Nanobody substitutions against an AsnC/Lrp ligand-binding domain

The target is an AsnC/Lrp ligand-binding domain-containing transcription regulator from unclassified Nitrososphaerota, possibly one domain of the full protein. The binder is a nanobody of 126 residues, numbered sequentially along the chain. All structures and effects on binding are computed estimates, untested by experiment.

Target sequence: MPTAFVLIKCEEGEEPRIMRKLAGTDWVREVKPTVGHYDLLTKVASPSVEQLNEVIEEIHGHDKVRSTQVLLKMNEITEAA

Starting design: EVQLLESGGGLVQAGDSLRLSCAASGRTSSIRLSGWFRQAPGKEREFVAAISLLGRYTYYADSVKGRFTISRDNAKNTVYLQMNSLKPEDTAIYYCAASLIYNRDGIPDPDGYNYWGQGTQVTVSS

This is the structural model for those sequences.
């Protein structure tokens, strides 16, 4: 199943609203707050790469989302080997 | 790694149209935003237009709105810039660029783009 993690930078104070919108979005599996430069981390998993890209682009389109960075699915612990 | 190759530049008269193409190869599925910049002699590189991966979102510099159209054909991994009603001030080297991230505030900023083509010359004479 095609899977991506998306780091999201939000307008200040908008994180709870964006989290609620994302929780209702197809193929969004998780949405969590983060620390550091980004505000949210979301896991997206869909039946196809096409649907995966559609959801990622929907996330881009939220007017209070300032930026996104897509991390392709890898083995979480061993990718650097 | 992504490689970008522009084509379609040339010499035209004011009022003419020209279509630029930017063919992408390599790890193209990583691209989130594609754009066109231009640089005239003695000037800094300036934003022209950008398009999201699926084409849902397009962005234009004010100086080209209504005259230029950005589009893409994902089956060909190619981004196009249709330039209509060309003016002498559109004369520049046009560069294709690609970003691996989507940053709403950085769309017109050259520093927000990870990959660049070699450029194609567009010359508009009166």
């Amino acid at each position: 199943m095609p899977t991506a993690f998306v780091l999201i930078k939000c307008e200040e104070g908008e994180e709870p609203r964006i989290m609620r919108k994302l929780a209702g979005t197809d193929w969004v599996r998780e949405v969590k707050p983060t620390v550091g430069h980004y505000d949210l981390l979301t896991k997206v998993a869909s039946p196809s790469v096409e649907q995966l890209n559609e959801v990622i682009e929907e996330i881009h389109g939220h007017d209070k989302v300032r930026s996104t960075q897509v991390l392709l699915k890898m083995n979480e612990i061993t990718e650097a080997a | 790694e992504v490689q970008l190759l522009e084509s379609g530049g040339g010499l035209v008269q004011a009022g003419d149209s020209l279509r630029l193409s930017c063919a992408a190869s390599g790890r193209t599925s990583s691209i989130r935003l594609s754009g066109w910049f231009r640089q005239a002699p003695g000037k800094e590189r300036e934003f022209v237009a950008a398009i999201s991966l699926l084409g849902r979102y397009t962005y234009y510099a004010d100086s080209v709105k209504g005259r230029f159209t950005i589009s893409r054909d994902n089956a060909k991994n190619t981004v196009y810039l249709q330039m209509n009603s060309l003016k002498p001030e559109d004369t520049a080297i046009y560069y294709c660029a690609a970003s691996l991230i989507y940053n709403r505030d950085g769309i017109p900023d050259p520093d927000g783009y990870n990959y660049w083509g070699q450029g194609t010359q567009v010359t508009v004479s009166s």

The nanobody sits across a target helix, the following loop and a strand. In binder CDR1, Arg32 hydrogen-bonds to target Asn53 and rests against target Val70. CDR2 covers the helix, with binder Ser52, Leu54, Arg56 and Tyr57 gathered around target Glu57. CDR3 follows the strand: binder Tyr102 and Arg104 pair backbones with target Thr68 and Arg66, and binder Asp105 forms a salt bridge with that arginine. Each trial alters the template, meaning the best design so far, and is compared with it.

1. In the model, do Ser52→Lys and Tyr102→Gln together tighten or loosen the complex? Prediction: They loosen it greatly. In the template, binder Ser52 hydrogen-bonds to target Glu57, while binder Tyr102 lies against target His60 and pairs with the strand. The variant has no reliable pose. Lysine may be too long despite its complementary charge, or glutamine may be a poor substitute for a ring; the pair cannot be separated. The template stays.

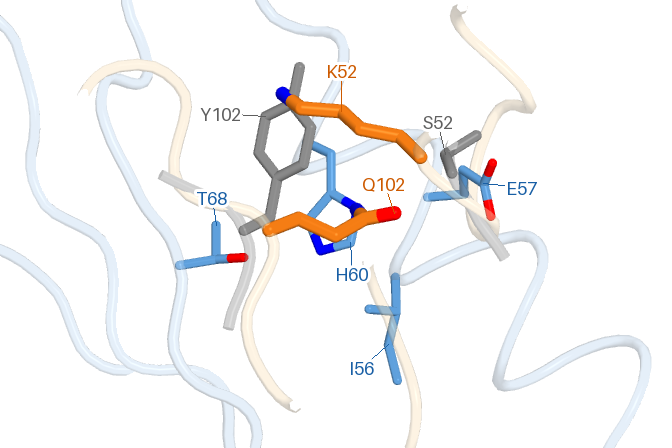
Ser52→Lys and Tyr102→Gln, overlaid on the template's pose near target Ile56, Glu57, His60 and Thr68, with old side chains gray, new ones orange and target residues blue. Here and below, any dashes link polar atoms that lie close in one sampled model; the text follows the consensus of the predictions, so the two can differ.

2. After Arg104→Leu in CDR3, does the binder attach better than before? Prediction: No, it attaches less well. Arginine hydrogen-bonds to the backbone of target His60, His62 and Val65, where the helix gives way to the loop. Leucine keeps the backbone pairing and packing with target Arg66, but its side chain has no donors, which probably explains the loss. Binder Arg56 also loses its backbone bond to target Glu57. Arg104 stays.

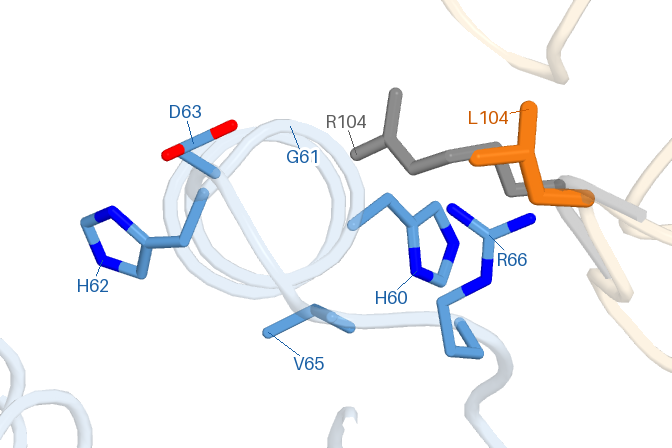
Arg104→Leu beside target His60, His62, Val65 and Arg66.

3. Gain, loss or no change from Ser52→Ala in CDR2? Prediction: A loss of binding. Alanine still touches target Glu57, but lacks the hydroxyl that hydrogen-bonds to it. Binder Gly55 gains a backbone bond to the same glutamate, apparently too little to compensate. A small polar group seems to suit this spot, and serine is retained.

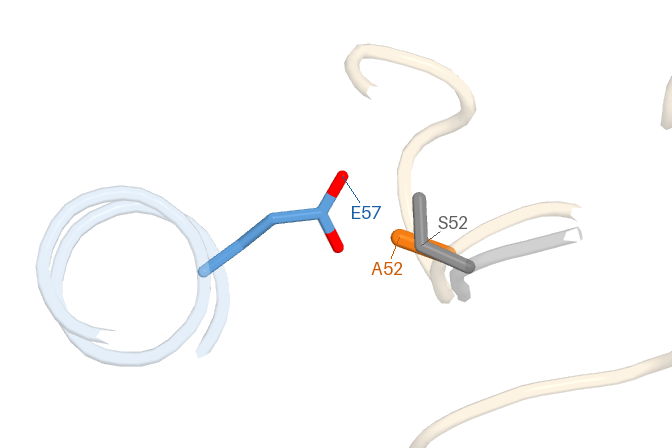
Ser52→Ala beside target Glu57.

4. Is binding lower or higher after Leu53→Phe in CDR2? Prediction: Higher. Both side chains pack against target Asn53 on the helix, and binder Gly55 gains a backbone hydrogen bond to target Glu57. That bond also appears in the weaker variant of trial 3, so the contacts explain the gain only partly. The broader ring may cover the helix better. Phe53 enters the template.

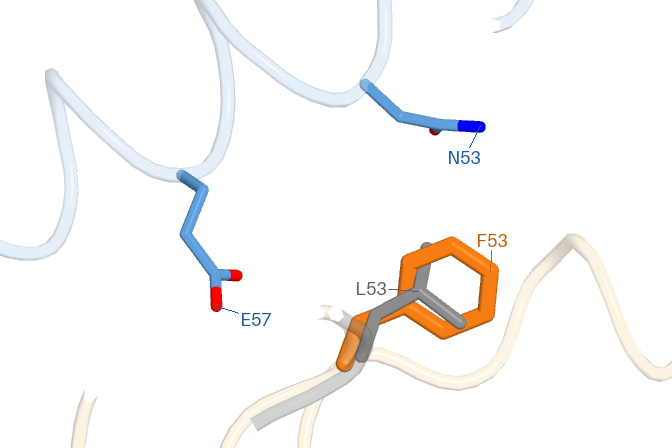
Leu53→Phe beside target Asn53 and Glu57.

5. Do Arg32→Phe and Phe53→Arg tighten or loosen the modelled complex? Prediction: They loosen it greatly. Binder position 32 gives up its hydrogen bond to target Asn53 and packs against target Ile56 and Val70, reasonable partners for a ring. Binder Arg53 only grazes target Asn53 and Glu57. Weaker packing at binder position 53 is a plausible cause, but neither substitution is tested alone, and neither is kept.

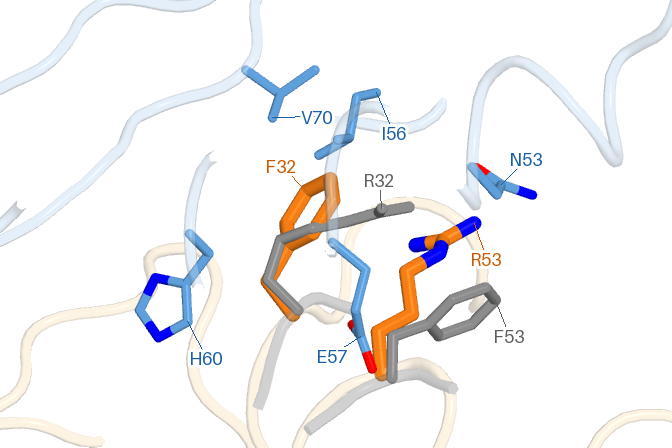
Arg32→Phe and Phe53→Arg among target Asn53, Ile56, Glu57, His60 and Val70.

6. With Phe53→Ser and Ser99→Ala, does the binder attach better? Prediction: No, far less well. The model finds no dependable placement for it. Serine offers little of the surface that binder Phe53 lays against target Asn53. Binder Ser99, in CDR3, has no steady target contact, so suspicion falls on the missing ring, although an indirect effect on CDR3 remains possible. The template is unchanged.

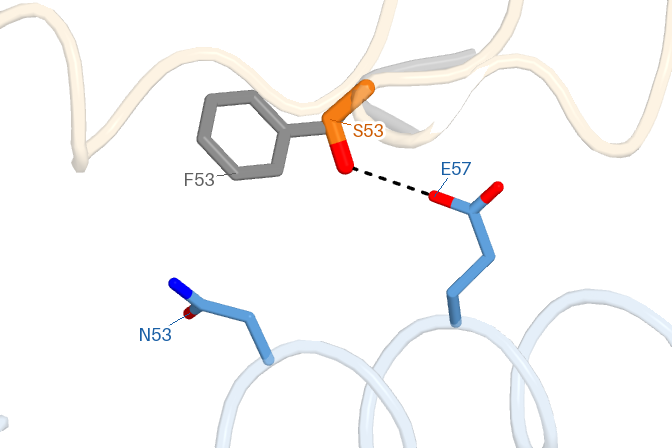
Phe53→Ser beside target Asn53 and Glu57.

7. Gain, loss or no change from Arg104→Leu, now in the template carrying Phe53? Prediction: A large loss of binding. Leucine again holds on to target Arg66 but forfeits the bonds to the backbone of target His60, His62 and Val65. It also removes a positive charge close to target Arg66. Any relief from that repulsion appears to be worth much less than the hydrogen bonds, and arginine remains.

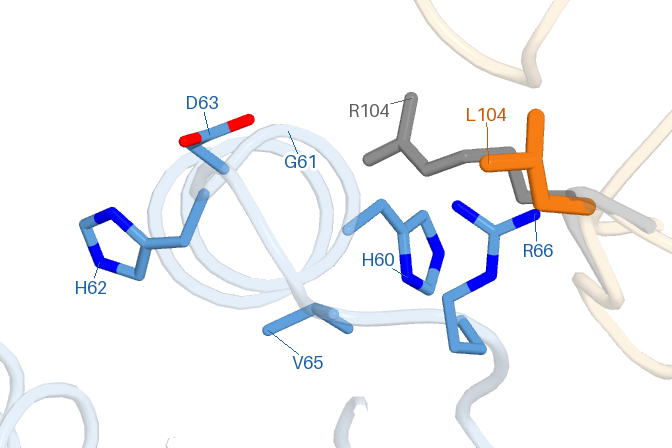
Arg104→Leu with target His60, His62, Val65 and Arg66.

8. Is binding lower or higher after Phe53→Ser and Arg56→Gly? Prediction: Much lower. No convincing pose emerges. The pair removes two large CDR2 side chains, one lying on target Asn53 and the other on target Glu57, and glycine may also make the loop more flexible. Both variants with serine at binder position 53 fare badly, though each carries a second substitution. The template stands.

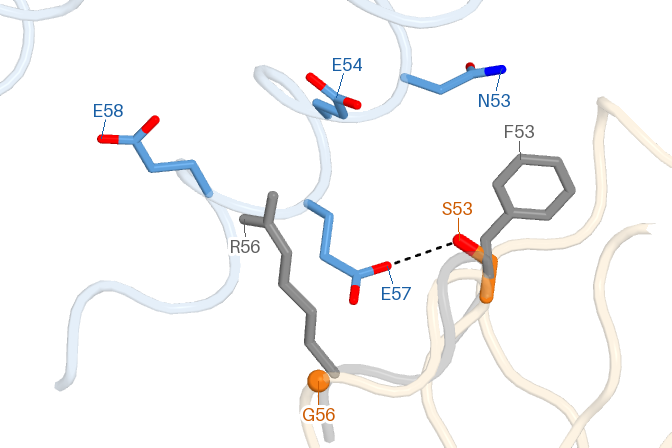
Phe53→Ser and Arg56→Gly near target Asn53, Glu54, Glu57 and Glu58.

9. In the model, does Arg104→Gly tighten or loosen the complex? Prediction: It loosens it greatly. Glycine has no side chain to reach the backbone of target His60, His62 and Val65 or to lean on target Arg66. Whereas the leucine variants keep a defined pose, this one does not, suggesting that side-chain packing or backbone stiffness also helps seat CDR3. The substitution is dropped.

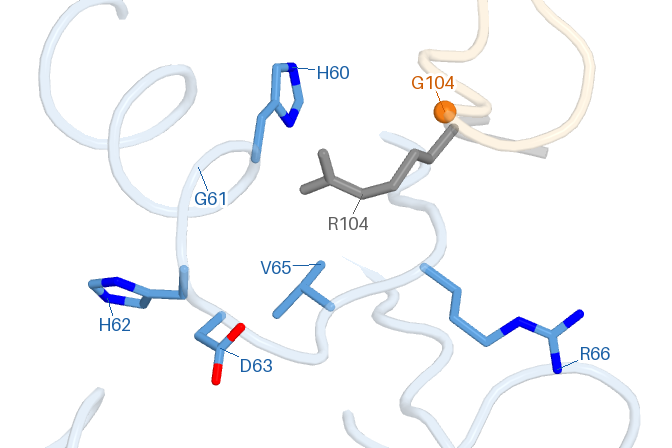
Arg104→Gly near target His60, His62, Val65 and Arg66.

10. After Arg32→Tyr and Asn103→Asp, does the binder attach better? Prediction: Yes, it attaches better. Binder Tyr32 trades the hydrogen bond to target Asn53 for one to target Lys73, and packs against target Ile56, His60 and Val70. Binder Asp103 rests on target Ser67, as asparagine does. Binder Phe53 also extends its contacts to target Ile56, Glu57 and His60. The visible changes favor tyrosine as the cause, but the added negative charge near target Arg66 could contribute, and neither is isolated. Both are carried forward.

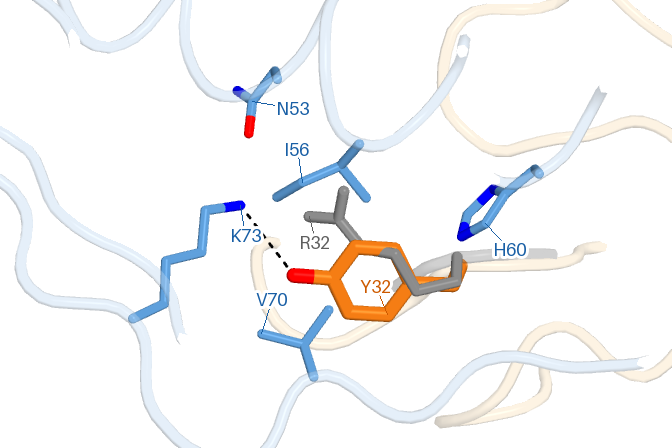
Arg32→Tyr among target Asn53, Ile56, His60, Val70 and Lys73.

11. Gain, loss or no change from Gly55→Asn with Arg104→Tyr? Prediction: A large loss of binding. Binder Asn55 preserves the backbone bond to target Glu57. Binder Tyr104 keeps its contacts with target Arg66 but makes none of arginine's bonds to target His60, His62 and Val65. That echoes the leucine variants and is the likelier cause, though a cost from replacing glycine cannot be excluded. Neither is kept.

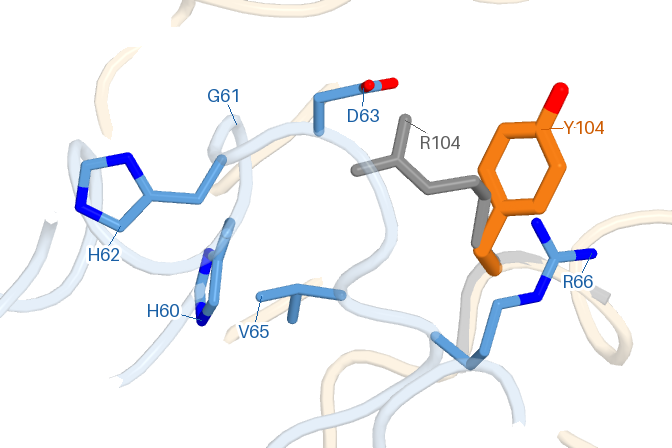
Arg104→Tyr beside target His60, His62, Val65 and Arg66.

12. Is binding lower or higher after Arg56→Tyr in CDR2? Prediction: Higher. Tyrosine keeps the packing and backbone bond with target Glu57, and adds packing and a hydrogen bond with target Glu54. Binder Tyr57 gains a bond to the backbone of target Glu57. Arginine might seem the natural partner for an acidic helix, but it forms no salt bridge here; a ring spanning both glutamates appears to fit better. Tyr56 joins the template.

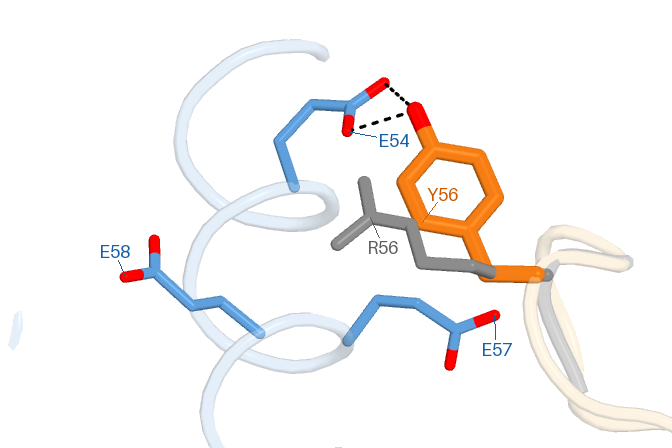
Arg56→Tyr beside target Glu54, Glu57 and Glu58.

13. Do Ser52→Arg and Tyr102→Asn tighten or loosen the modelled complex? Prediction: They loosen it greatly. As in trial 1, the binder has no trustworthy pose. A long cation replaces the serine bonded to target Glu57, and an amide replaces the ring on target His60. Crowding, lost packing or both could be responsible. The template stays.

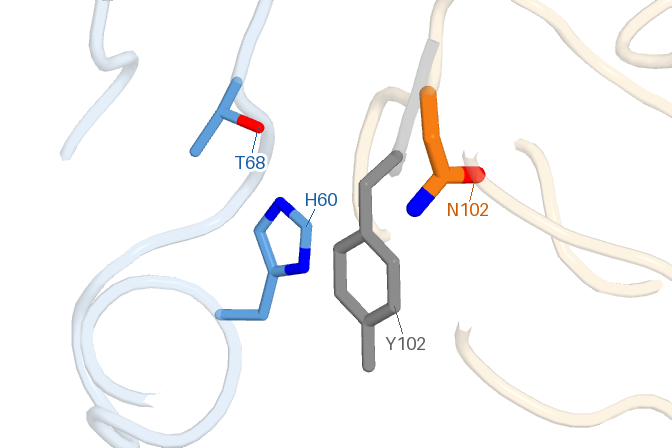
Tyr102→Asn, overlaid on the template's pose, near target His60 and Thr68.

14. After Tyr57→Arg in CDR2, does the binder attach better? Prediction: No, far less well. Tyrosine lies across target Glu57, His60 and Gly61 and hydrogen-bonds to the glutamate's backbone. Arginine retains only the Gly61 contact, and binder Gly55 loses its bond to target Glu57. A flat ring probably covers this end of the helix better than a flexible chain. Tyr57 is retained.

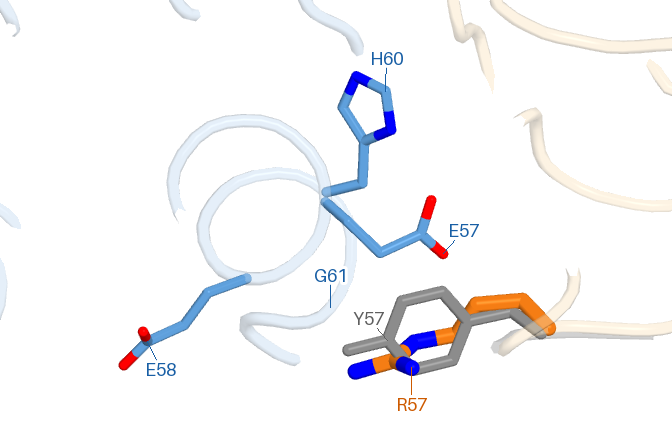
Tyr57→Arg beside target Glu57, Glu58, His60 and Gly61.

15. Gain, loss or no change from Tyr102→Thr with Asp103→Tyr? Prediction: A large loss of binding. The model cannot place the variant with confidence. Threonine removes the ring from target His60, while the new tyrosine adds bulk beside target Ser67. Either might disturb the neighboring backbone pairing between CDR3 and the strand, but their effects cannot be told apart. Both are discarded.

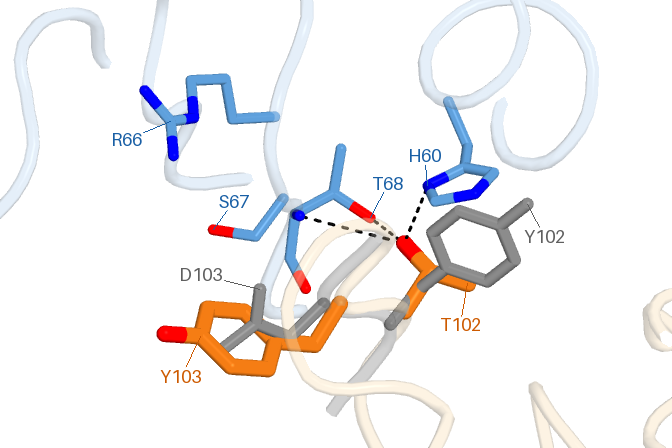
Tyr102→Thr and Asp103→Tyr near target His60, Arg66, Ser67 and Thr68.

16. Is binding lower or higher after Tyr56→Gly? Prediction: Lower. Glycine keeps the backbone bond to target Glu57 but loses the packing on both glutamates and the hydrogen bond to target Glu54. Binder Tyr32 and Tyr57 also slip off target His60, and the latter loses its bond to the backbone of target Glu57. The ring thus seems to steady its neighbors as well, and it stays.

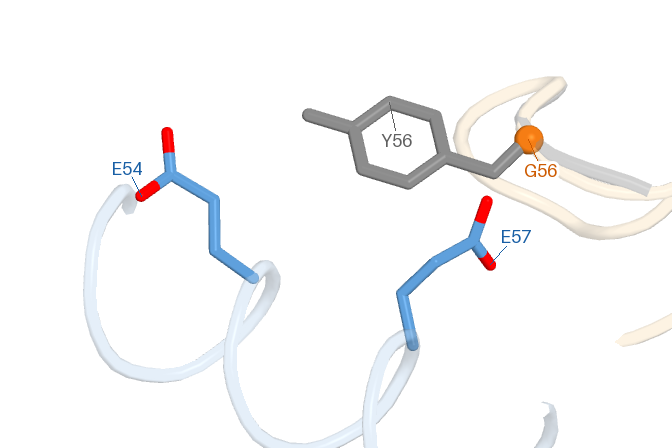
Tyr56→Gly beside target Glu54 and Glu57.

17. In the model, do Tyr57→Arg and Asn114→Asp tighten or loosen the complex? Prediction: They loosen it greatly. This time binder Arg57 forms a salt bridge with target Glu57, bonds to its backbone and touches target Gly61. Yet the packing on target Glu57 and His60 is gone, and binder Gly55 and Tyr56 lose their backbone bonds to the glutamate. Binder position 114, in CDR3, makes no steady target contact in either form. Together with trial 14, this suggests that a salt bridge cannot replace the ring. The template stands.

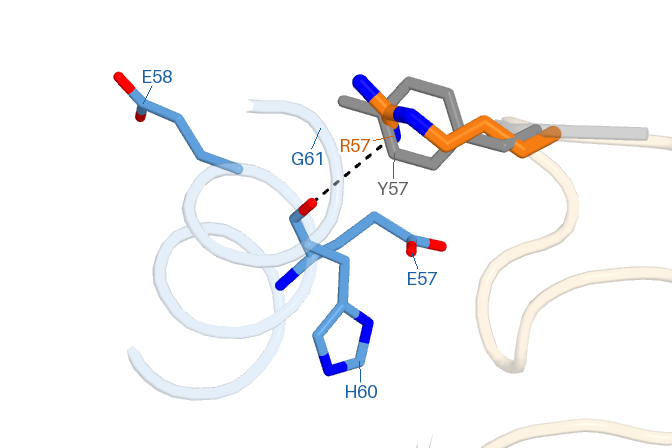
Tyr57→Arg with target Glu57, Glu58, His60 and Gly61.

18. After Arg104→His, does the binder attach better? Prediction: No, far less well. Histidine keeps the contacts with target Arg66 and the bond to the backbone of target His60, but not those to target His62 and Val65. Binder Tyr57 also loses its bond to target Glu57 and its packing on target His60. The shorter side chain probably lacks the reach and donors to bridge all three sites. Arginine stays.

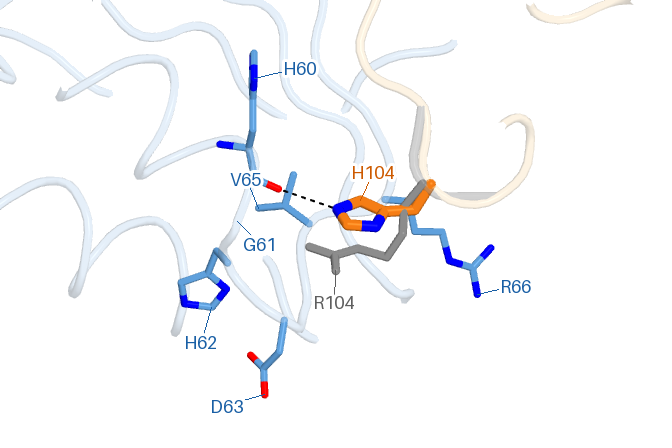
Arg104→His beside target His60, His62, Val65 and Arg66.

The best design comes from trial 12 and carries Arg32→Tyr, Leu53→Phe, Arg56→Tyr and Asn103→Asp. It is predicted to bind far better than the starting design, with a confidently modelled interface.

Final design: EVQLLESGGGLVQAGDSLRLSCAASGRTSSIYLSGWFRQAPGKEREFVAAISFLGYYTYYADSVKGRFTISRDNAKNTVYLQMNSLKPEDTAIYYCAASLIYDRDGIPDPDGYNYWGQGTQVTVSS

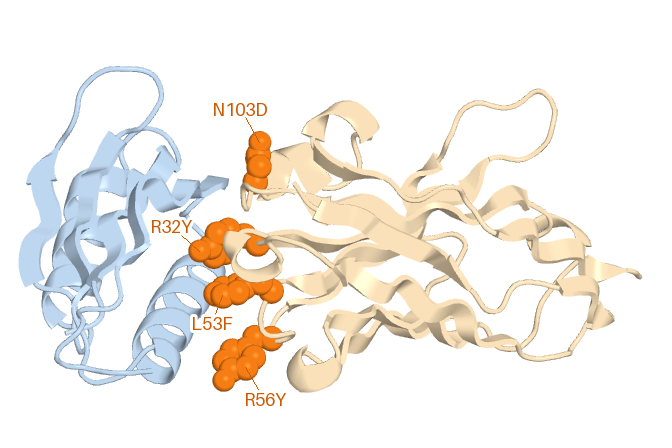
The final complex, with the target pale blue, the binder pale orange and side chains that differ from the start as orange spheres.

Along the target helix, the predictions favor aromatic side chains: binder Phe53 over target Asn53, Ile56, Glu57 and His60, binder Tyr56 across target Glu54 and Glu57, and binder Tyr57 at the helix end. Binder Tyr32 links the helix to target Val70 and Lys73, though its benefit is seen only together with Asp103. Target Glu57 is the hub for CDR2, favoring the small hydroxyl of binder Ser52 and backbone bonds from binder positions 54 to 56.

Along the loop and strand, the predictions favor arginine at binder position 104, whose long reach and several donors engage the target backbone. The best design also retains the CDR3 backbone pairing, the Asp105 salt bridge and Tyr102, although that tyrosine is only ever replaced alongside another substitution. The models argue against replacing Arg104, stripping the hydroxyl from Ser52, shrinking the CDR2 rings, or adding positive charge simply because the helix is acidic.